Student: A tryptophan sits on one of the target's strands, amid the greasy side chains of this site. The target is a putative restriction endonuclease domain-containing protein from Bacillales, possibly just one domain of it.

Target sequence: MRTPDESKRYTYKDWLDWEGRWELIYGKAYNLTPAPSSEHQFIAGELFHRLKLFFGNKDCHVMISPFDVYLSENNDFENPDHVVQSDISVISNKNQIVKKGSYGAPSLVVEVLSRSTALKDYNEKFNIYQQFGVNEYWIVDPTNKICHVHGLLYPLEHRIHHIAM

Starting minibinder: MRRNYVLAISKDDLLRVLADPEASVTATLIDEDGNERTVRVTASFAEADDDDPNWILIRGPGGQVFGLRVEPVR

A model of the two together, with the target as the first chain:
């Protein structure tokens, strides 16, 4: 299969065979092909530059897209549950950085909204980042010139226990 | 007891505090119930403090806290 059908559920092995750029989130395929606007690139580039300067002399690594993040509930990164990308990732544990991207969640994720991704950024990606222990999720809305900083205080194991009470 | 929150800060103010450790700006903190508070935001590095409600970001190796520090305005 070369191009996934949005109505179907897939695995990582399926993801490996796809043409183009795709995310895999809870078994659904999300296309990354729409090119970003010049405004999106400017904002993401400015944020990356400032974050790189802010963290660049520390043991945190600032990454810019394209950069795959592999997420697994049981730490099996040969068969991850999800493959995601963000505009910017800050990774404070260098052991997560492998040739292919990151094995495990970054400490900070930044998304600059686009028309095609806004719903996913607020729904699916918010949930997955909270589930896998991202500390901070920043959503930058270029149309309103506002950044929403979300503190994601409950890592996966704590969140599941609190919900299950 | 840590909770989700939203810090609504202008893009220009965010970029300013990230560029200058002496800069601070005001922003709106929105809790899970939708209550809004005015807060002062700086970007800094500090030792982690389990009880410090004023930090909001990344734990580095050795317990350092990187990123935005959020303090109530009087």
């Amino acid at each position: 299969m070369r191009t996934p059908d949005e109505s179907k559920r897939y695995t990582y092995k399926d993801w490996l065979d796809w043409e183009g750029r795709w995310e895999l989130i809870y078994g659904k395929a999300y296309n990354l092909t729409p090119a970003p606007s010049s405004e999106h690139q400017f904002i993401a580039g400015e944020l990356f530059h400032r974050l790189k300067l802010f963290f660049g002399n520390k043991d945190c690594h600032v990454m810019i897209s394209p950069f795959d993040v592999y997420l697994s509930e049981n730490n099996d990164f040969e068969n991850p549950d999800h493959v995601v990308q963000s505009d910017i990732s800050v990774i404070s544990n260098k052991n997560q950085i492998v040739k292919k991207g990151s094995y495990g969640a970054p400490s900070l994720v930044v998304e600059v909204l686009s028309r095609s991704t806004a719903l996913k950024d607020y729904n699916e990606k918010f949930n997955i980042y909270q589930q896998f222990g991202v500390n901070e999720y920043w959503i930058v809305d270029p149309t309103n010139k506002i950044c929403h900083v979300h503190g994601l205080l409950y890592p996966l194991e704590h969140r599941i226990h609190h919900i299950a009470m | 007891m840590r909770r989700n929150y939203v810090l609504a800060i202008s893009k220009d103010d965010l970029l300013r505090v990230l560029a200058d450790p002496e800069a601070s700006v005001t922003a709106t903190l929105i809790d899970e119930d939708g209550n809004e508070r005015t807060v002062r935001v700086t970007a800094s590095f500090a030792e982690a403090d389990d009880d410090d409600p004023n930090w909001i970001l990344i734990r580095g190796p050795g317990g350092q806290v990187f990123g935005l520090r959020v303090e109530p305005v009087r």

Tutor: That is the target's Trp138. All structures and binding changes here are computed, not measured in the lab. Each variant makes replacements in the binder and is compared with the parent sequence, the best so far.

Student: Binder loop residue Arg2 rests on target Leu153. On the binder's strands, Ser44 grazes target Phe54 and Ile58 meets Phe55 and Leu108. Assess whether Arg2 to Trp, Ser44 to Gln and Ile58 to Glu damage binding.

Tutor: They do; predicted binding suffers, and no reliable pose emerges. A charge against Ile58's greasy partners may be costly, but the three effects can't be separated.

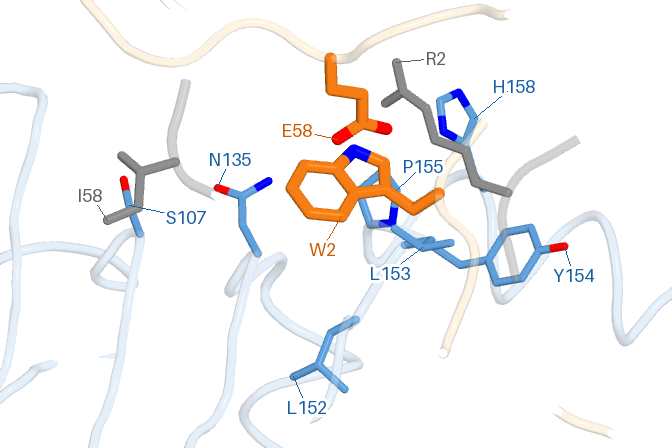
Arg2 to Trp and Ile58 to Glu, overlaid on the parent's pose near target Ser107, Asn135 and Leu153, with old side chains gray, new ones orange and target residues blue. In every panel, a dashed line is a polar contact in that particular model; the discussion ignores those that don't recur across predictions.

Student: Leu18, on the binder's helix, nestles against target Arg50, Leu51 and Trp138. Would you expect Leu18 to Arg to loosen the hold?

Tutor: Yes, the predicted hold loosens sharply, leaving no trustworthy pose. Arginine probably fits badly in this hydrophobic pocket, especially beside another arginine.

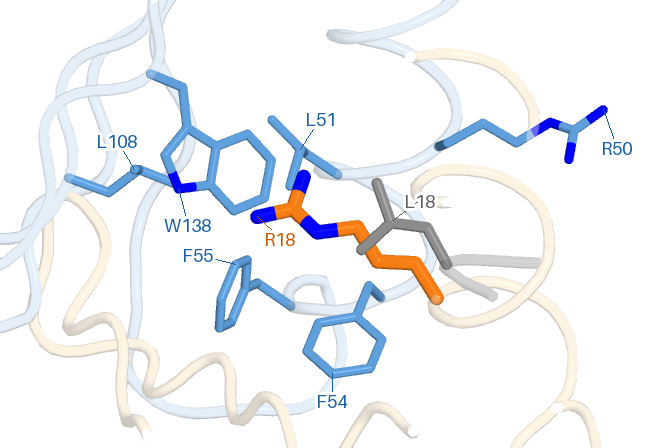
Leu18 to Arg, overlaid on the parent's pose near target Arg50, Leu51 and Trp138.

Student: Binder loop residue Trp55 has no lasting target contact. Would Trp55 to Pro hurt how the binder sticks?

Tutor: No, it should help, actually, and this becomes the parent sequence. Proline has no lasting contact either, so contacts don't explain the gain. Perhaps it stiffens the loop.

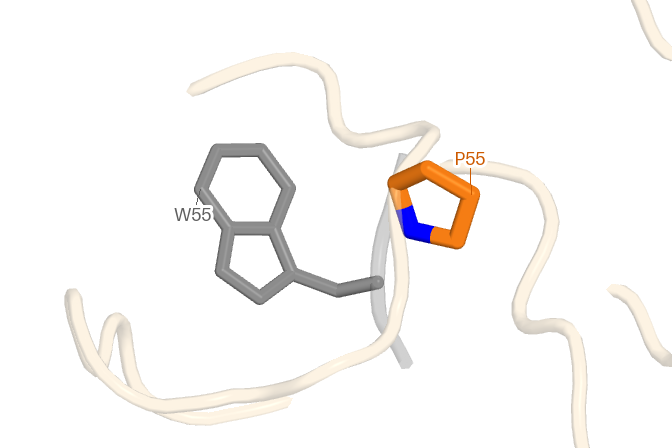
Trp55 to Pro, with the old binder overlaid on the new pose and no target residue close enough to draw.

Student: Binder Asn4 hydrogen-bonds to target Leu153's backbone, Phe45 lies against Phe54 and Lys58, and Leu57 brushes Asn135 and Glu136. Assess whether Asn4 to Arg, Phe45 to Ala and Leu57 to Tyr damage binding.

Tutor: They do; predicted binding suffers badly, and the pose shifts. Arg4 meets target Phe126, Tyr57 bonds through its backbone to Glu136 and touches Arg159, and binder Pro53 reaches Ile163. Ala45 loses contact, so the missing ring is one plausible cause.

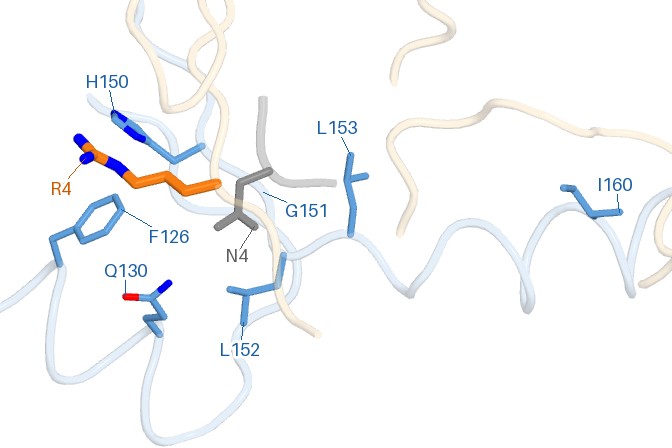
Asn4 to Arg, near target Phe126, Gln130 and Leu153.

Student: Binder Leu57 skims target Asn135 and Glu136, Ile58 leans on Leu108, and Arg59 grazes Ser92 and Asn135. Would you expect Leu57 to Phe, Ile58 to Ser and Arg59 to Gly to loosen the hold?

Tutor: Yes, it loosens in the prediction. The pose moves, none of the three keeps steady contact, and binder Pro61 leaves target Asp59. Serine and glycine may leave this strand too bare or too flexible.

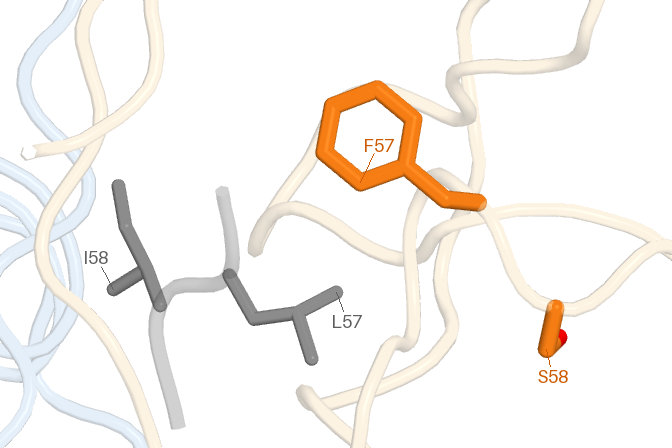
Leu57 to Phe and Ile58 to Ser, with the old binder overlaid on the new pose and no target residue close enough to draw.

Student: Binder Leu18 now touches target Arg50, Leu51, Phe54 and Trp138. Would Leu18 to Phe hurt?

Tutor: Yes, it's predicted to hurt a great deal. The ring keeps Leu51, Phe54 and Trp138 but trades Arg50 for Phe55. Shape seems to matter here as well as greasiness.

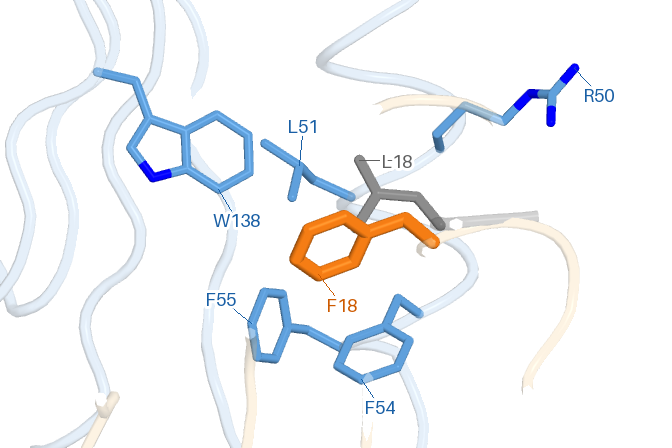
Leu18 to Phe, among target Arg50, Leu51, Phe54, Phe55 and Trp138.

Student: In that same pocket, assess whether Leu18 to Ser damages binding.

Tutor: It does; predicted binding falls steeply, with no dependable pose. Small, polar serine presumably leaves a cavity. Together, the three replacements suggest a pocket suited to a medium-sized aliphatic side chain.

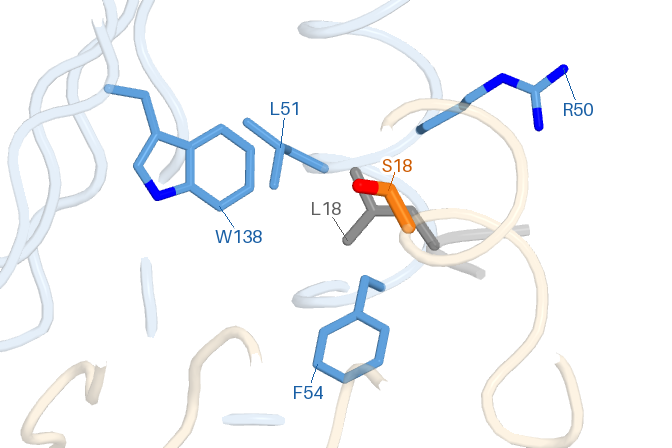
Leu18 to Ser, among target Arg50, Leu51, Phe54 and Trp138.

Student: Binder Tyr5 pairs backbones with target Gly151. Lys11, on the binder's helix, touches target Ile43, forms a salt bridge with Glu46 and pairs backbones with Lys145. Loop residue Ile56 has no steady partner. Would you expect Tyr5 to Phe, Lys11 to Leu and Ile56 to Phe to loosen the hold?

Tutor: No, they tighten the predicted hold, and all three enter the parent sequence. Phe5 swaps target Gly151 for Leu156 and Ile160. Leu11 gives up the salt bridge, keeps the backbone bond and nestles against Ile43, Leu47 and Lys145. Phe56 covers Glu136, Val149 and Gly151, while binder Pro61 gains Ser92. Added hydrophobic packing probably helps, though no single replacement can be credited.

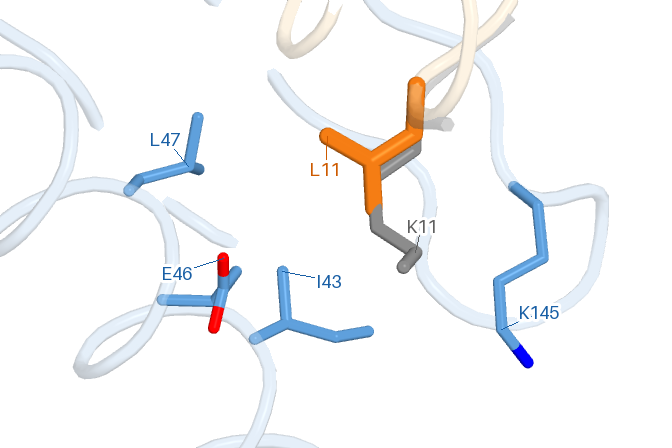
Lys11 to Leu, beside target Ile43, Glu46, Leu47 and Lys145.

Student: Binder Leu7 packs and pairs backbones with target Val149, Pro55 now touches Leu156, and Pro61 meets Asp59 and Ser92. Would Leu7 to Asp, Pro55 to Trp and Pro61 to Ser hurt?

Tutor: Yes, they're predicted to hurt. Ser61 hydrogen-bonds to target Asp59, but Trp55 loses contact and Asp7 merely brushes Cys147 and His148. Binder Ile9 also stops packing against target Cys147, and Leu18 against Phe54. Aspartate suits strands poorly and may disturb the pairing, though undoing the proline at 55 could also contribute.

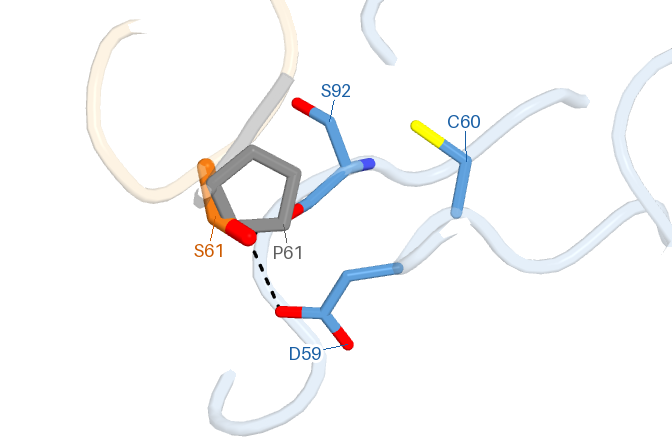
Pro61 to Ser, near target Asp59, Cys60 and Ser92.

Student: Ala8, on the binder's first strand, touches target Ile146. Assess whether Ala8 to Ile damages binding.

Tutor: It doesn't; predicted binding is stable, and the parent sequence stays. Ile8 rests on target His148 instead, and binder Asn4 gains a hydrogen bond to Gln130. The extra bulk apparently fits without adding much.

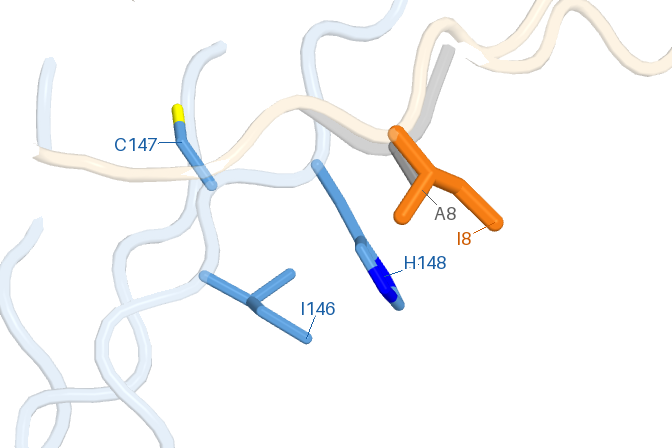
Ala8 to Ile, beside target Ile146, Cys147 and His148.

Student: Binder Phe5 lies on target Leu156 and Ile160, helix residue Leu14 on Trp138 and Cys147, and Pro61 on Asp59 and Ser92. Would you expect Phe5 to Met, Leu14 to Ile and Pro61 to Glu to loosen the hold?

Tutor: No, the predicted hold is about unchanged, so none is kept. Met5 retains target Ile160 and pairs backbones with Gly151, Ile14 retains Trp138, and Glu61 moves to Asn93. Binder Asn4 again bonds to Gln130. The two hydrophobic swaps probably preserve enough packing.

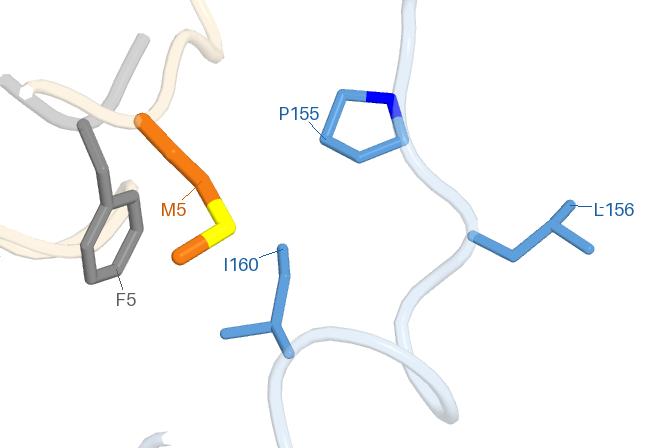
Phe5 to Met, near target Pro155, Leu156 and Ile160.

Student: Binder Arg3 grazes target Leu156, Ser10 skims Lys145 and Ile146 just before the binder's helix, and Pro61 meets Asp59 and Ser92. Would Arg3 to Met, Ser10 to Val and Pro61 to Glu hurt?

Tutor: Yes, they're predicted to hurt severely, and no credible pose remains. Glu61 was tolerated in the previous combination, which casts suspicion on the other two. Their slight contacts explain little, but serine often caps a helix, and valine cannot.

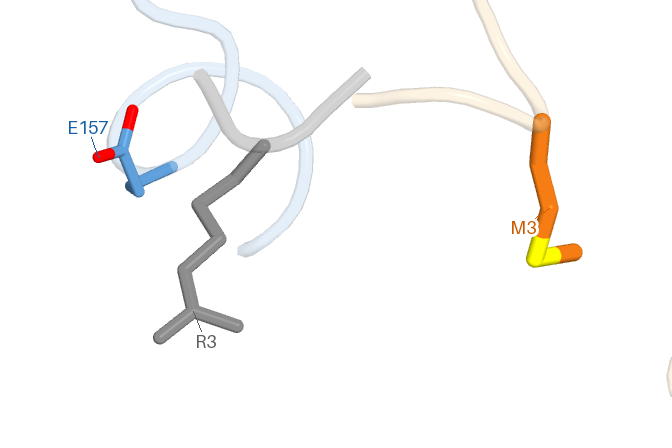
Arg3 to Met, overlaid on the parent's pose near target Glu157.

Student: Binder Leu7 pairs with target Val149, strand residue Arg37 touches Ala164, and Leu57's backbone bonds to Glu136. Assess whether Leu7 to Pro, Arg37 to Glu and Leu57 to Phe damage binding.

Tutor: They do; predicted binding suffers heavily. Pro7 still pairs with target Val149 and adds Leu156, Glu37 only brushes Ile160, and Phe57's backbone bonds to Asn135. Binder Leu29 and Phe56 gain Leu156, and Pro55 gains Tyr154. Those contacts hardly explain the drop, although proline, lacking a backbone NH, may strain the strand.

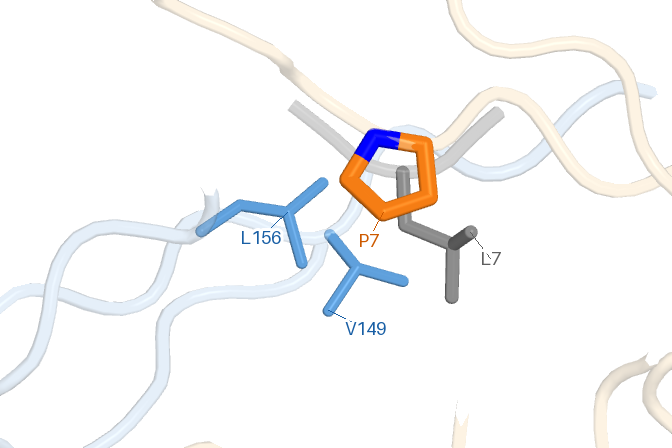
Leu7 to Pro, beside target Val149 and Leu156.

Student: Binder Ala8 touches target Ile146, Ser44 grazes Phe54, and Phe56 covers Glu136, Val149 and Gly151. Would you expect Ala8 to Asn, Ser44 to Trp and Phe56 to His to loosen the hold?

Tutor: Yes, the modelled hold loosens. Asn8 shifts to target His148, Trp44 still only grazes Phe54, and His56 just skims Glu136, Gly151 and Leu153. The smaller, more polar ring may cover this patch less well, though the variant doesn't isolate it.

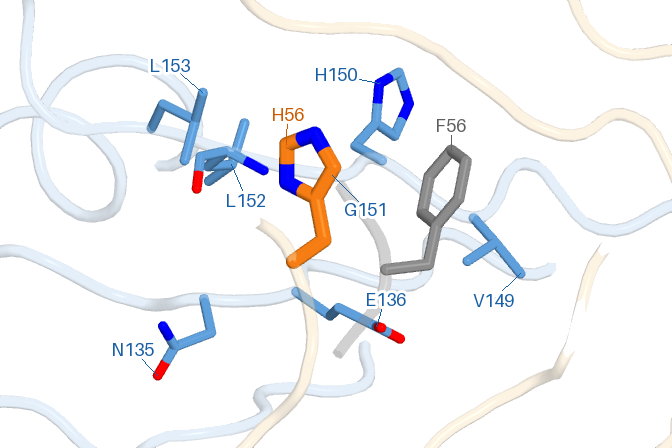
Phe56 to His, near target Glu136, Val149, Gly151 and Leu153.

Student: In the binder's loops, Asn4 lightly touches target Phe126, Gln130, Gly151 and Leu152, Pro21 has no steady contact, and Leu57's backbone bonds to Glu136. Would Asn4 to Arg, Pro21 to Glu and Leu57 to Gln hurt?

Tutor: No, they should help, actually, and all three join the parent sequence. Glu21 has no steady partner, and Gln57 keeps the backbone bond. Arg4 and binder Arg2 both pack against and hydrogen-bond to target Tyr154, while Met1 pairs backbones with Glu157. An anchored N-terminus may explain the gain. Arg4 also appeared in a much poorer variant, so context seems to matter.

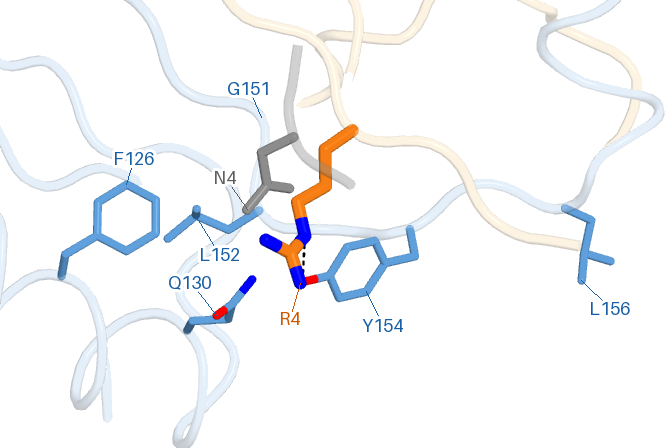
Asn4 to Arg, near target Phe126, Gln130 and Tyr154.

Student: Binder Arg3 brushes target Tyr154, Pro155 and Ile160, Phe45 lies against Phe54 and Lys58, and loop residue Asp50's backbone bonds to Arg159. Assess whether Arg3 to Ile, Phe45 to Pro and Asp50 to Trp damage binding.

Tutor: They do; predicted binding drops sharply. Trp50 keeps the backbone bond, but Ile3 only grazes target Glu157 and Pro45 only Lys58. The hydrogen bonds from binder Met1, Arg2 and Arg4 vanish. Losing both the N-terminal anchor and the ring at 45 could account for it.

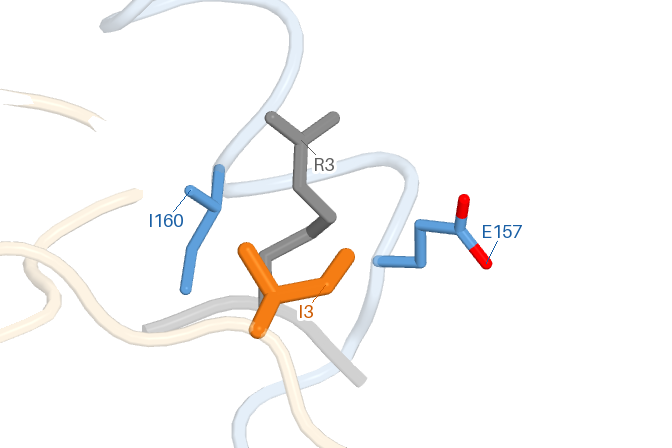
Arg3 to Ile, near target Glu157 and Ile160.

Student: Which design comes out best overall?

Tutor: The one carrying Asn4 to Arg, Tyr5 to Phe, Lys11 to Leu, Pro21 to Glu, Trp55 to Pro, Ile56 to Phe and Leu57 to Gln. Its predicted binding is far better than the start's, and its interface is modelled with confidence.

Final sequence: MRRRFVLAISLDDLLRVLADEEASVTATLIDEDGNERTVRVTASFAEADDDDPNPFQIRGPGGQVFGLRVEPVR

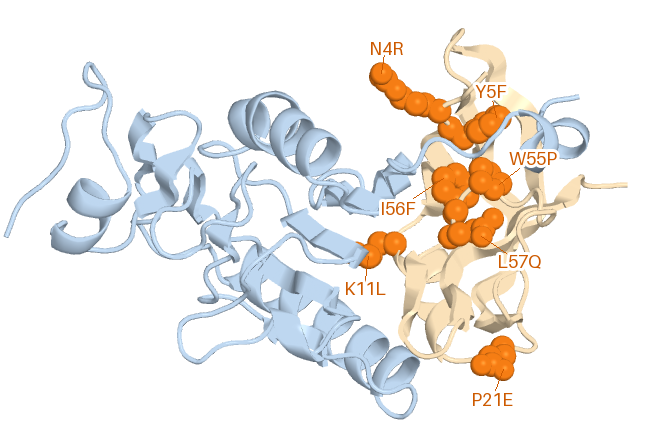
The final complex, with the target pale blue, the binder pale orange and side chains that differ from the start as orange spheres.

Student: So what does this target want from a binder?

Tutor: The predictions favor backbone pairing from binder positions 5, 7, 9 and 11 to target Gly151, Val149, Cys147 and Lys145. Alongside it, they favor aliphatic side chains at 11, 14, 15 and 18, covering target Ile43, Leu47, Leu51 and Trp138. The clearest single-position preferences are leucine at 18 and proline over tryptophan at 55.

With less certainty, since these changed in groups, they favor phenylalanine at 45 against target Phe54 and at 56 over Val149, hydrophobic side chains at 5 and 58, and an arginine-rich N-terminus beside Tyr154. They argue against charged, small or aromatic residues at 18 and, more tentatively, against aspartate or proline at 7, hydrophobic replacements for Arg3, and polar residues at 58.